Mutating a nanobody against a SPOR domain-containing protein

The target, a SPOR domain-containing protein from Gammaproteobacteria: MNRANETEVRWLSFRLRNGQSIGPEKLRAAWEQAAETRRCAVRREVLPGGLAVYSLYGPGFLISPQKAEESIRAFLIKEGYLFTMTHVVGKERSPT

The starting nanobody: EVQLVESGGGLVQPGGSLTLSCAASGFTSNSLAMAWYRQAPGKKRELVAGIFNSGTTFYDDSVKGRFTISRDNAKNSVYLQMNSLRAEDTAVYYCARYDYVSGEVRPSVWGQGTLVTVSS

The predicted pose of the binder on its target:
């Protein structure tokens, strides 16, 4: 296995309210703690129209994917971010 | 429409305990989370604790180990047990409900607040 397989899975994505941003080191640290692994990567991607999306990558297995998602949601709430999840664990989007 | 009513605030000595209650009225299905915030005079409102619909809890570091949030879904109520109270815990405590609003996760309903005073 090469190094790329360690963080090839996108587990979560979210947008922040316009005017908010989060640094990659702070986000990666929060994601590592939430996913209970150091095999983590974070990306900021700009979509058509200038919309920024943050994506959290990890290995193909997490100890508790649902707990990791809740931990990221808690982190965003605690830090005062307003956010929209655009990719979540499992196949379902946020409840509507 | 959902309304939140806090109760249980009061005057307590340092080292004492209080239990705050937040009763939700109206239709309350599918909330993401309930949370307690507090605001001391001249300070911004800050998160104290939260509880997801799943039951998972989270806390500000300043209250971890002293405060416990809990939920009674049958009563549509959220509680904050506050132990080992300190003068710095003096604030108006607000209950908040997190929902999706046009896809954004944010507080959608706030209570009117209940005052907690910790003083000798």
């Amino acid at each position: 296995m090469n190094r790329a397989n360690e963080t090839e899975v996108r587990w979560l994505s979210f947008r922040l309210r316009n005017g908010q941003s989060i640094g990659p080191e702070k986000l990666r640290a929060a994601w590592e703690q939430a996913a209970e692994t150091r095999r983590c990567a974070v990306r900021r991607e700009v979509l058509p129209g200038g919309l920024a999306v943050y994506s959290l990558y990890g290995p193909g297995f997490l100890i508790s994917p649902q707990k990791a998602e809740e931990s990221i949601r808690a982190f965003l709430i605690k830090e005062g971010y307003l956010f929209t999840m655009t990719h979540v664990v499992g196949k379902e989007r946020s409840p509507t | 429409e959902v309304q939140l009513v806090e109760s249980g605030g009061g005057l307590v000595q340092p080292g004492g305990s209080l239990t705050l209650s937040c009763a939700a009225s109206g239709f309350t299905s599918n909330s993401l989370a309930m949370a307690w915030y507090r605001q001391a005079p001249g300070k911004k409102r800050e998160l104290v604790a939260g509880i997801f619909n799943s039951g998972t809890t989270f806390y500000d570091d300043s209250v971890k180990g002293r405060f416990t949030i809990s939920r009674d879904n049958a009563k549509n109520s959220v509680y904050l047990q506050m132990n080992s109270l300190r003068a710095e815990d003096t604030a108006v405590y607000y209950c908040a409900r997190y929902d999706y609003v046009s896809g954004e996760v944010r507080p959608s309903v706030w209570g009117q607040g209940t005052l907690v005073t910790v003083s000798s």

The site is a target helix carrying E70, R73, A74, I77 and K78, the stretch from L82 into the F83 strand, and nearby R17. The binder's CDR2 covers the helix, packing through F52 and F58 while S54 and T56 hydrogen-bond to target E70. In CDR3, V105 pairs backbone to backbone with target F83, and E104 forms a salt bridge with target R17. Numbering is sequential along each chain.

Nothing here is measured in a lab: every structure and every outcome is a computational prediction. Each design is compared with its parent, the best design up to that point.

Variant L32V/Y59Q/G103S has far lower predicted affinity than the starting nanobody. In the parent, L32 in CDR1 grazes target R73, while Y59 and G103 hydrogen-bond through their backbones to target K78 and T84. The variant cannot be placed reliably, so its contacts cannot tell us which mutation matters.

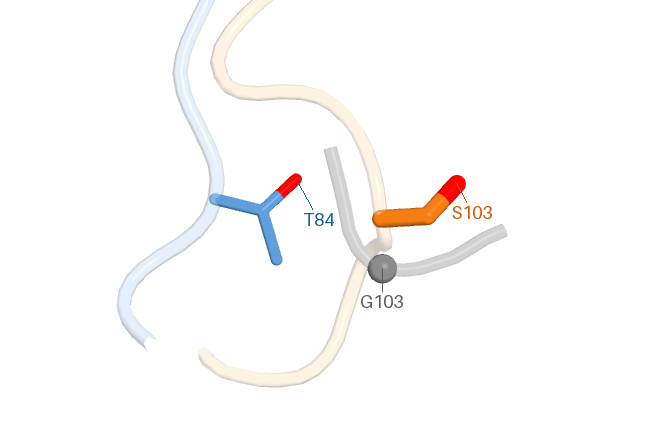
G103S beside target T84, with the old side chain gray, the new one orange and target residues blue. The close-ups each come from a single predicted structure, whose polar contacts are dashed; the description keeps to bonds found in a majority of the models.

The binder bearing A33L/S54G/V105E outperforms the parent in the prediction. L33 in CDR1 now just reaches target I77, and G54 holds target E70 through its backbone. E105 gives up valine's backbone pairing with target F83 but still packs there, and adds a salt bridge to target R73. That charge pair plausibly helps, although no mutation is tested alone. This becomes the parent.

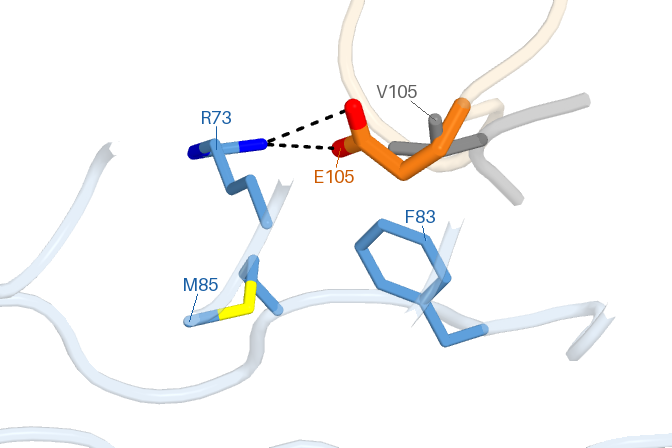
V105E with target R73, F83 and M85.

With F58I/Y98K/G103N/E105W, predicted binding is severely impaired. The parent's F58 lies against target A74 and I77, and its Y98 against I77. The mutations remove both rings, put a charge near that nonpolar patch and take away the acid paired with target R73. Any of these could explain why no dependable complex emerges.

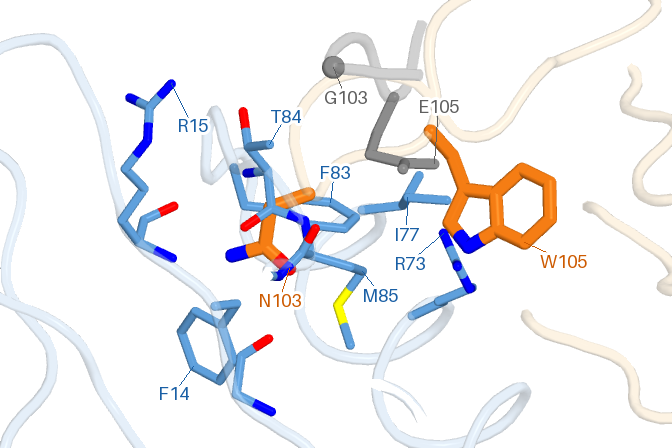
E105W and G103N, overlaid on the parent's pose, near target R73, F83 and T84.

The L33K/Y59W/E105L variant shows much poorer predicted binding, and its position on the target is uncertain. Leucine cannot keep the salt bridge to target R73, and lysine brings a charge to where L33 brushed target I77. The parent's Y59 bonds through its backbone, so the effect of tryptophan is harder to read.

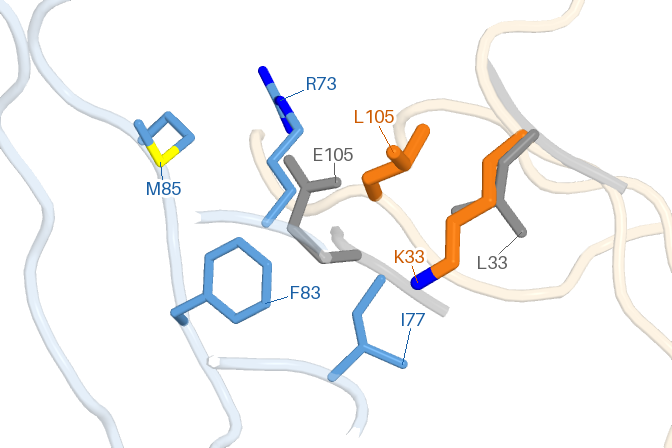
E105L and L33K, overlaid on the parent's pose, with target R73, I77 and F83.

For G54K/G55Y/T56W/E105M, computed affinity is far below the parent's. Binder positions 54 to 56 form a compact stretch against target E70, with hydrogen bonds from G54 and T56. Three large side chains may not fit there, and methionine cannot replace the charge of E105. No reliable pose is available to check this.

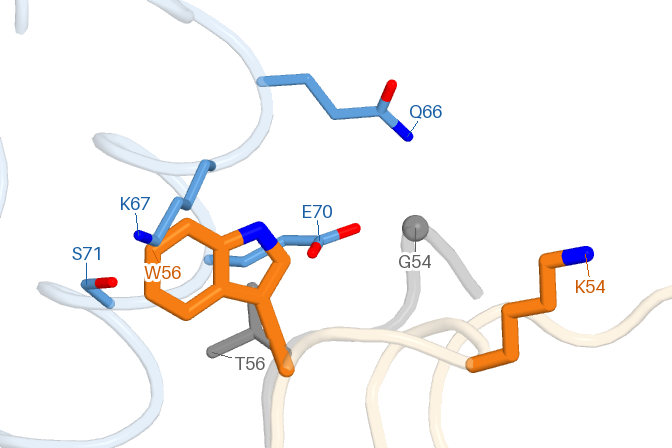
T56W and G54K, overlaid on the parent's pose, near target Q66, K67, E70 and S71.

The binder bearing F52T/G55E/Y59L is predicted to fall far short of the parent and finds no convincing placement. The F52 ring had covered target E70, R73 and A74, a surface too broad for threonine. G55E also puts an acid beside target E70, so lost packing and repulsion are both plausible causes.

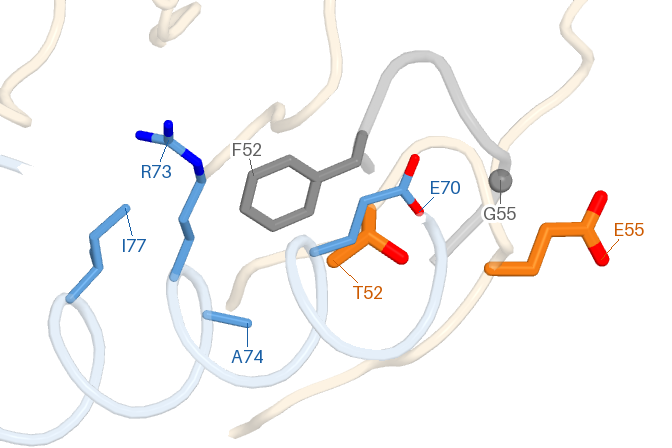
F52T and G55E with target E70, R73, A74 and I77.

Introducing G54N/T56Q/E105Q sharply impairs modelled binding. The amides can still form hydrogen bonds, but their greater size at 54 and 56 may disturb the fit around target E70. Q105 keeps glutamate's shape without the charge that paired with target R73. With the pose unresolved, these remain inferences.

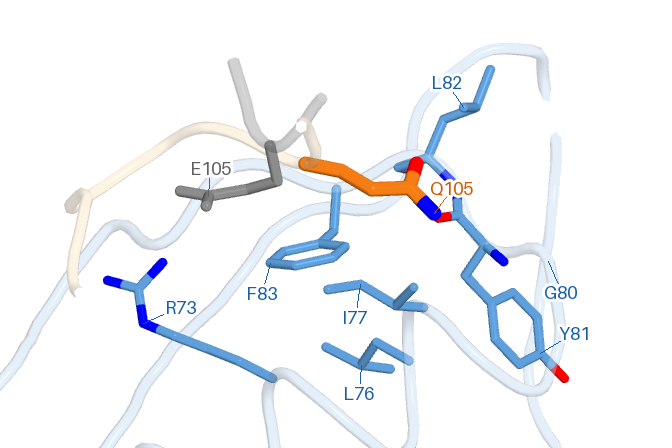
E105Q among target R73, I77, L82 and F83.

The T28D/V101D/G103S/E104D variant shows better predicted binding. Where E104 paired with target R17, the shorter D104 forms salt bridges with target R73 and R93, lies along F83, T84 and M85, and hydrogen-bonds to the M85 backbone. Binder E105 switches from target R73 to R17 and adds packing against L82. S103 loses the backbone bond to target T84, while D28 and D101 make no lasting contact. The rearranged pair of acids seems the likeliest source of the gain, and all four mutations carry forward.

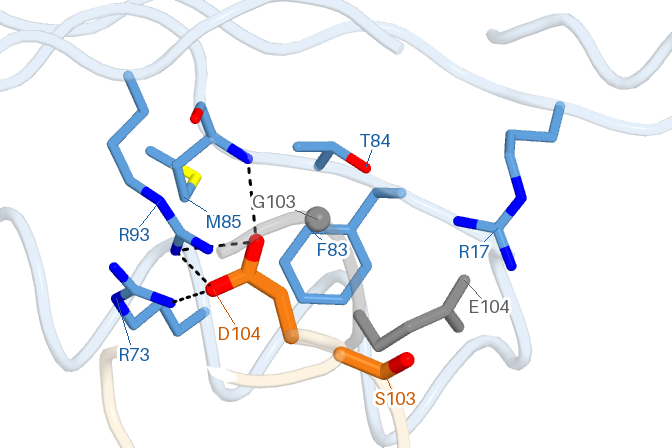
E104D and G103S with target R17, R73, R93 and the F83 to M85 strand.

Variant G54S/D101V/D104E/E105V has lower predicted affinity than this new parent. All four positions return to their starting residues. E104 goes back to target R17, leaving R73, R93 and the strand, while V105 recovers its backbone pairing with target F83. Binder T56 also loses some contact with target E70. The recovered pairing apparently does not make up for these losses.

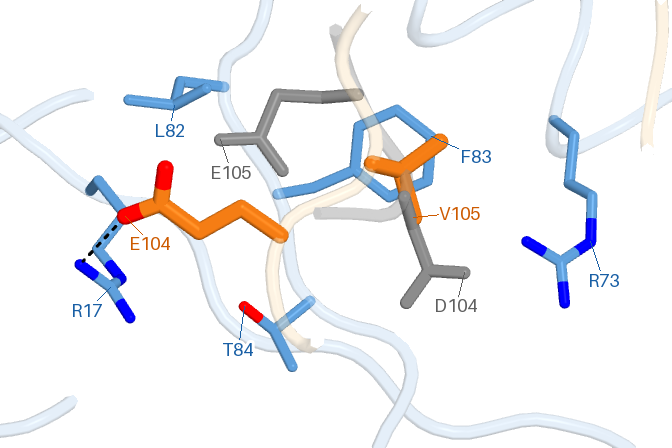
D104E and E105V near target R17, R73 and F83, with the parent overlaid on the variant's pose.

The binder bearing F52N/T56S/Y100D/S102D greatly underperforms the parent in the model, with no well-defined pose. In the parent, Y100 grazes target E69 and R73, and S102 grazes target R93. The more substantial contacts at stake are those of F52 and T56 on the helix, so I would suspect those mutations first.

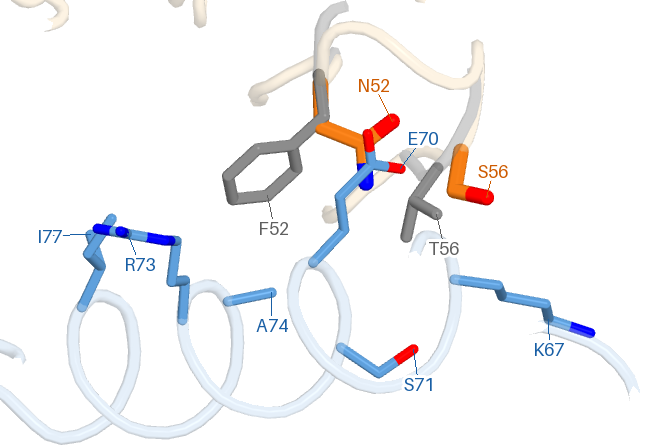
F52N and T56S, overlaid on the parent's pose, against target E70, R73 and A74.

Changing the binder by T56N/F58I/Y59D/S102Q brings a large predicted loss of binding. N56 reaches target K67 and S71 as well as E70, and I58 still covers target A74 and I77. However, D59 loses the backbone bond to target K78, and Q102 has no stable partner. The unchanged D104 also loses its salt bridge to target R73 and its packing against F83 and T84, which may outweigh the new helix contacts.

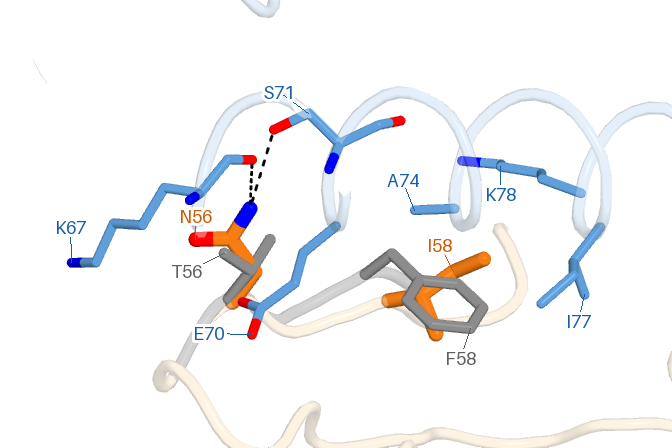
T56N and F58I along target K67, E70, S71, A74 and I77.

The G54S/D104E/E105V variant shows poorer computed binding. E104 again leaves the strand for target R17, V105 keeps only packing against target F83, and the framework residue D61 loses a salt bridge to target K78. This repeats the earlier reversion with D101 retained, so the decline does not require D101V.

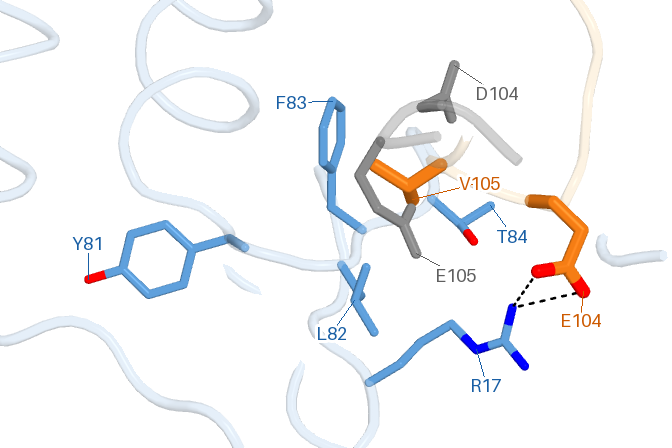
D104E and E105V near target R17, L82 and F83, with the parent overlaid on the variant's pose.

For S31V/Y98F/S102G/R106S, predicted affinity is higher than the parent's. R106S removes a positive charge close to target R17, and the neighbouring E105 gains a hydrogen bond to the backbone of target F83. F98 touches target I77 more lightly than tyrosine did, and V31, G102 and S106 make no persistent contact. Relief of repulsion is a reasonable explanation, though it is not isolated. This design becomes the parent.

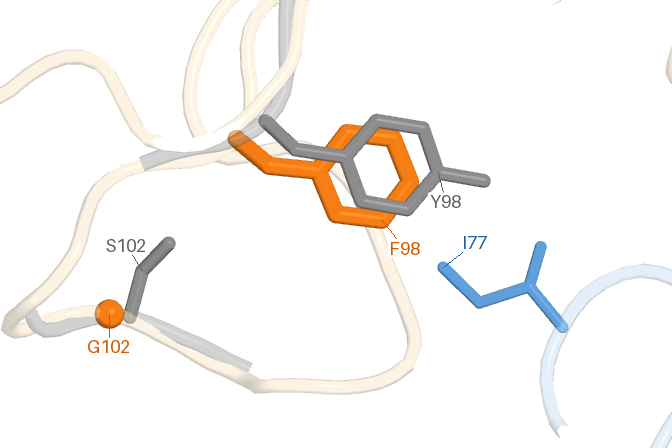
Y98F and S102G with target I77.

The binder bearing S29F/G54S/T56S/E105I is predicted to do far worse than the parent. I105 pairs with the backbone of target F83 but cannot form the salt bridge to R17, and binder D104 loses its packing against target T84 and M85. Both serines hydrogen-bond to target E70, though S56 lacks threonine's packing and backbone bond. F29 stays out of the interface. Losses in both CDR2 and CDR3 probably contribute.

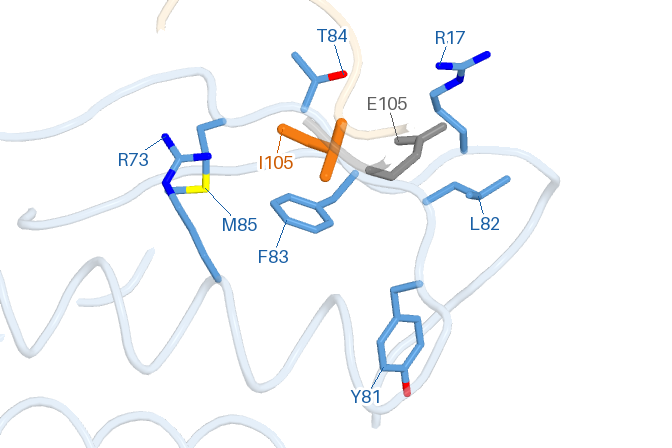
E105I with target R17, L82 and F83.

With L33M/F52R/T56Y, modelled binding is heavily impaired, and no trustworthy pose remains. Arginine replaces the ring that lay against target R73, potentially setting like charges together, and tyrosine may be too large for threonine's place beside target E70. The parent's L33 only brushes target I77, so there is less contact to lose there.

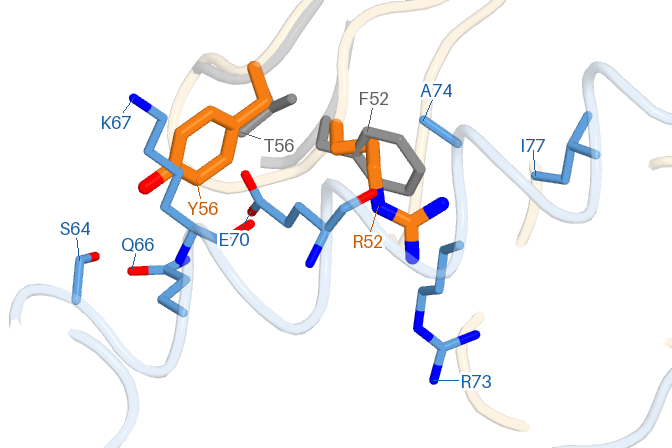
F52R and T56Y, overlaid on the parent's pose, near target K67, E70, R73 and A74.

The S29E/G54H/D104Q/E105F variant shows much poorer predicted binding. H54 adds contacts with target Q66 and E70, while E29 finds no steady partner. Q104 offers target R73 a hydrogen bond in place of a salt bridge and loses M85, and F105 merely rests against target R17 and L82. Neutral contacts appear to be poor substitutes for the two charge pairs.

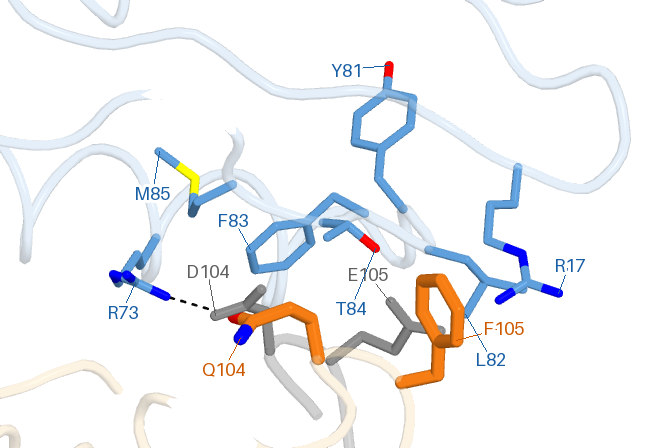
D104Q and E105F with target R17, R73 and L82 to M85.

The best design overall is the one produced by S31V/Y98F/S102G/R106S, which also carries A33L/S54G/V105E and T28D/V101D/G103S/E104D. It is predicted to bind far better than the starting nanobody.

Its sequence: EVQLVESGGGLVQPGGSLTLSCAASGFDSNVLLMAWYRQAPGKKRELVAGIFNGGTTFYDDSVKGRFTISRDNAKNSVYLQMNSLRAEDTAVYYCARFDYDGSDESPSVWGQGTLVTVSS

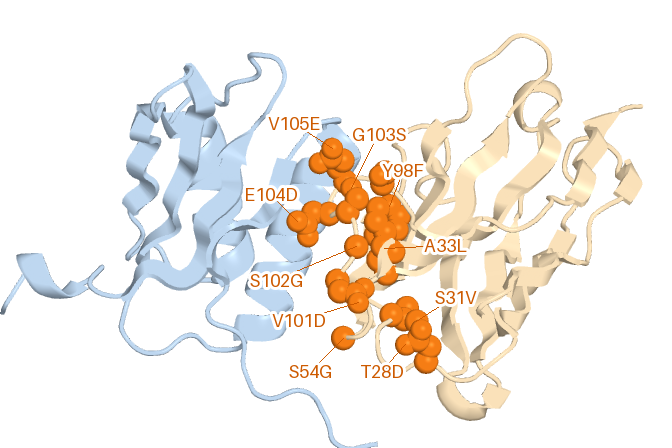
The whole final complex, with the target pale blue, the binder pale orange and side chains that differ from the start as orange spheres.

Against this target, the predictions favor two adjacent acids in CDR3. A short aspartate at 104 pairs with target R73 and fits along the F83 to M85 strand, while a glutamate at 105 pairs with target R17 and lies against L82 and F83. A neutral residue at 106 appears to suit the neighbourhood of target R17 better than arginine.

On the helix, the predictions favor phenylalanines at binder 52 and 58 to cover the surface around target A74, with glycine at 54 and threonine at 56 holding target E70. The binder's Y59 backbone and acidic D61 engage target K78. They argue against neutralizing the CDR3 acids, lengthening D104, crowding positions 54 to 56 or giving up either ring. Because the mutations always come in groups, each of these preferences is inferred from patterns across designs.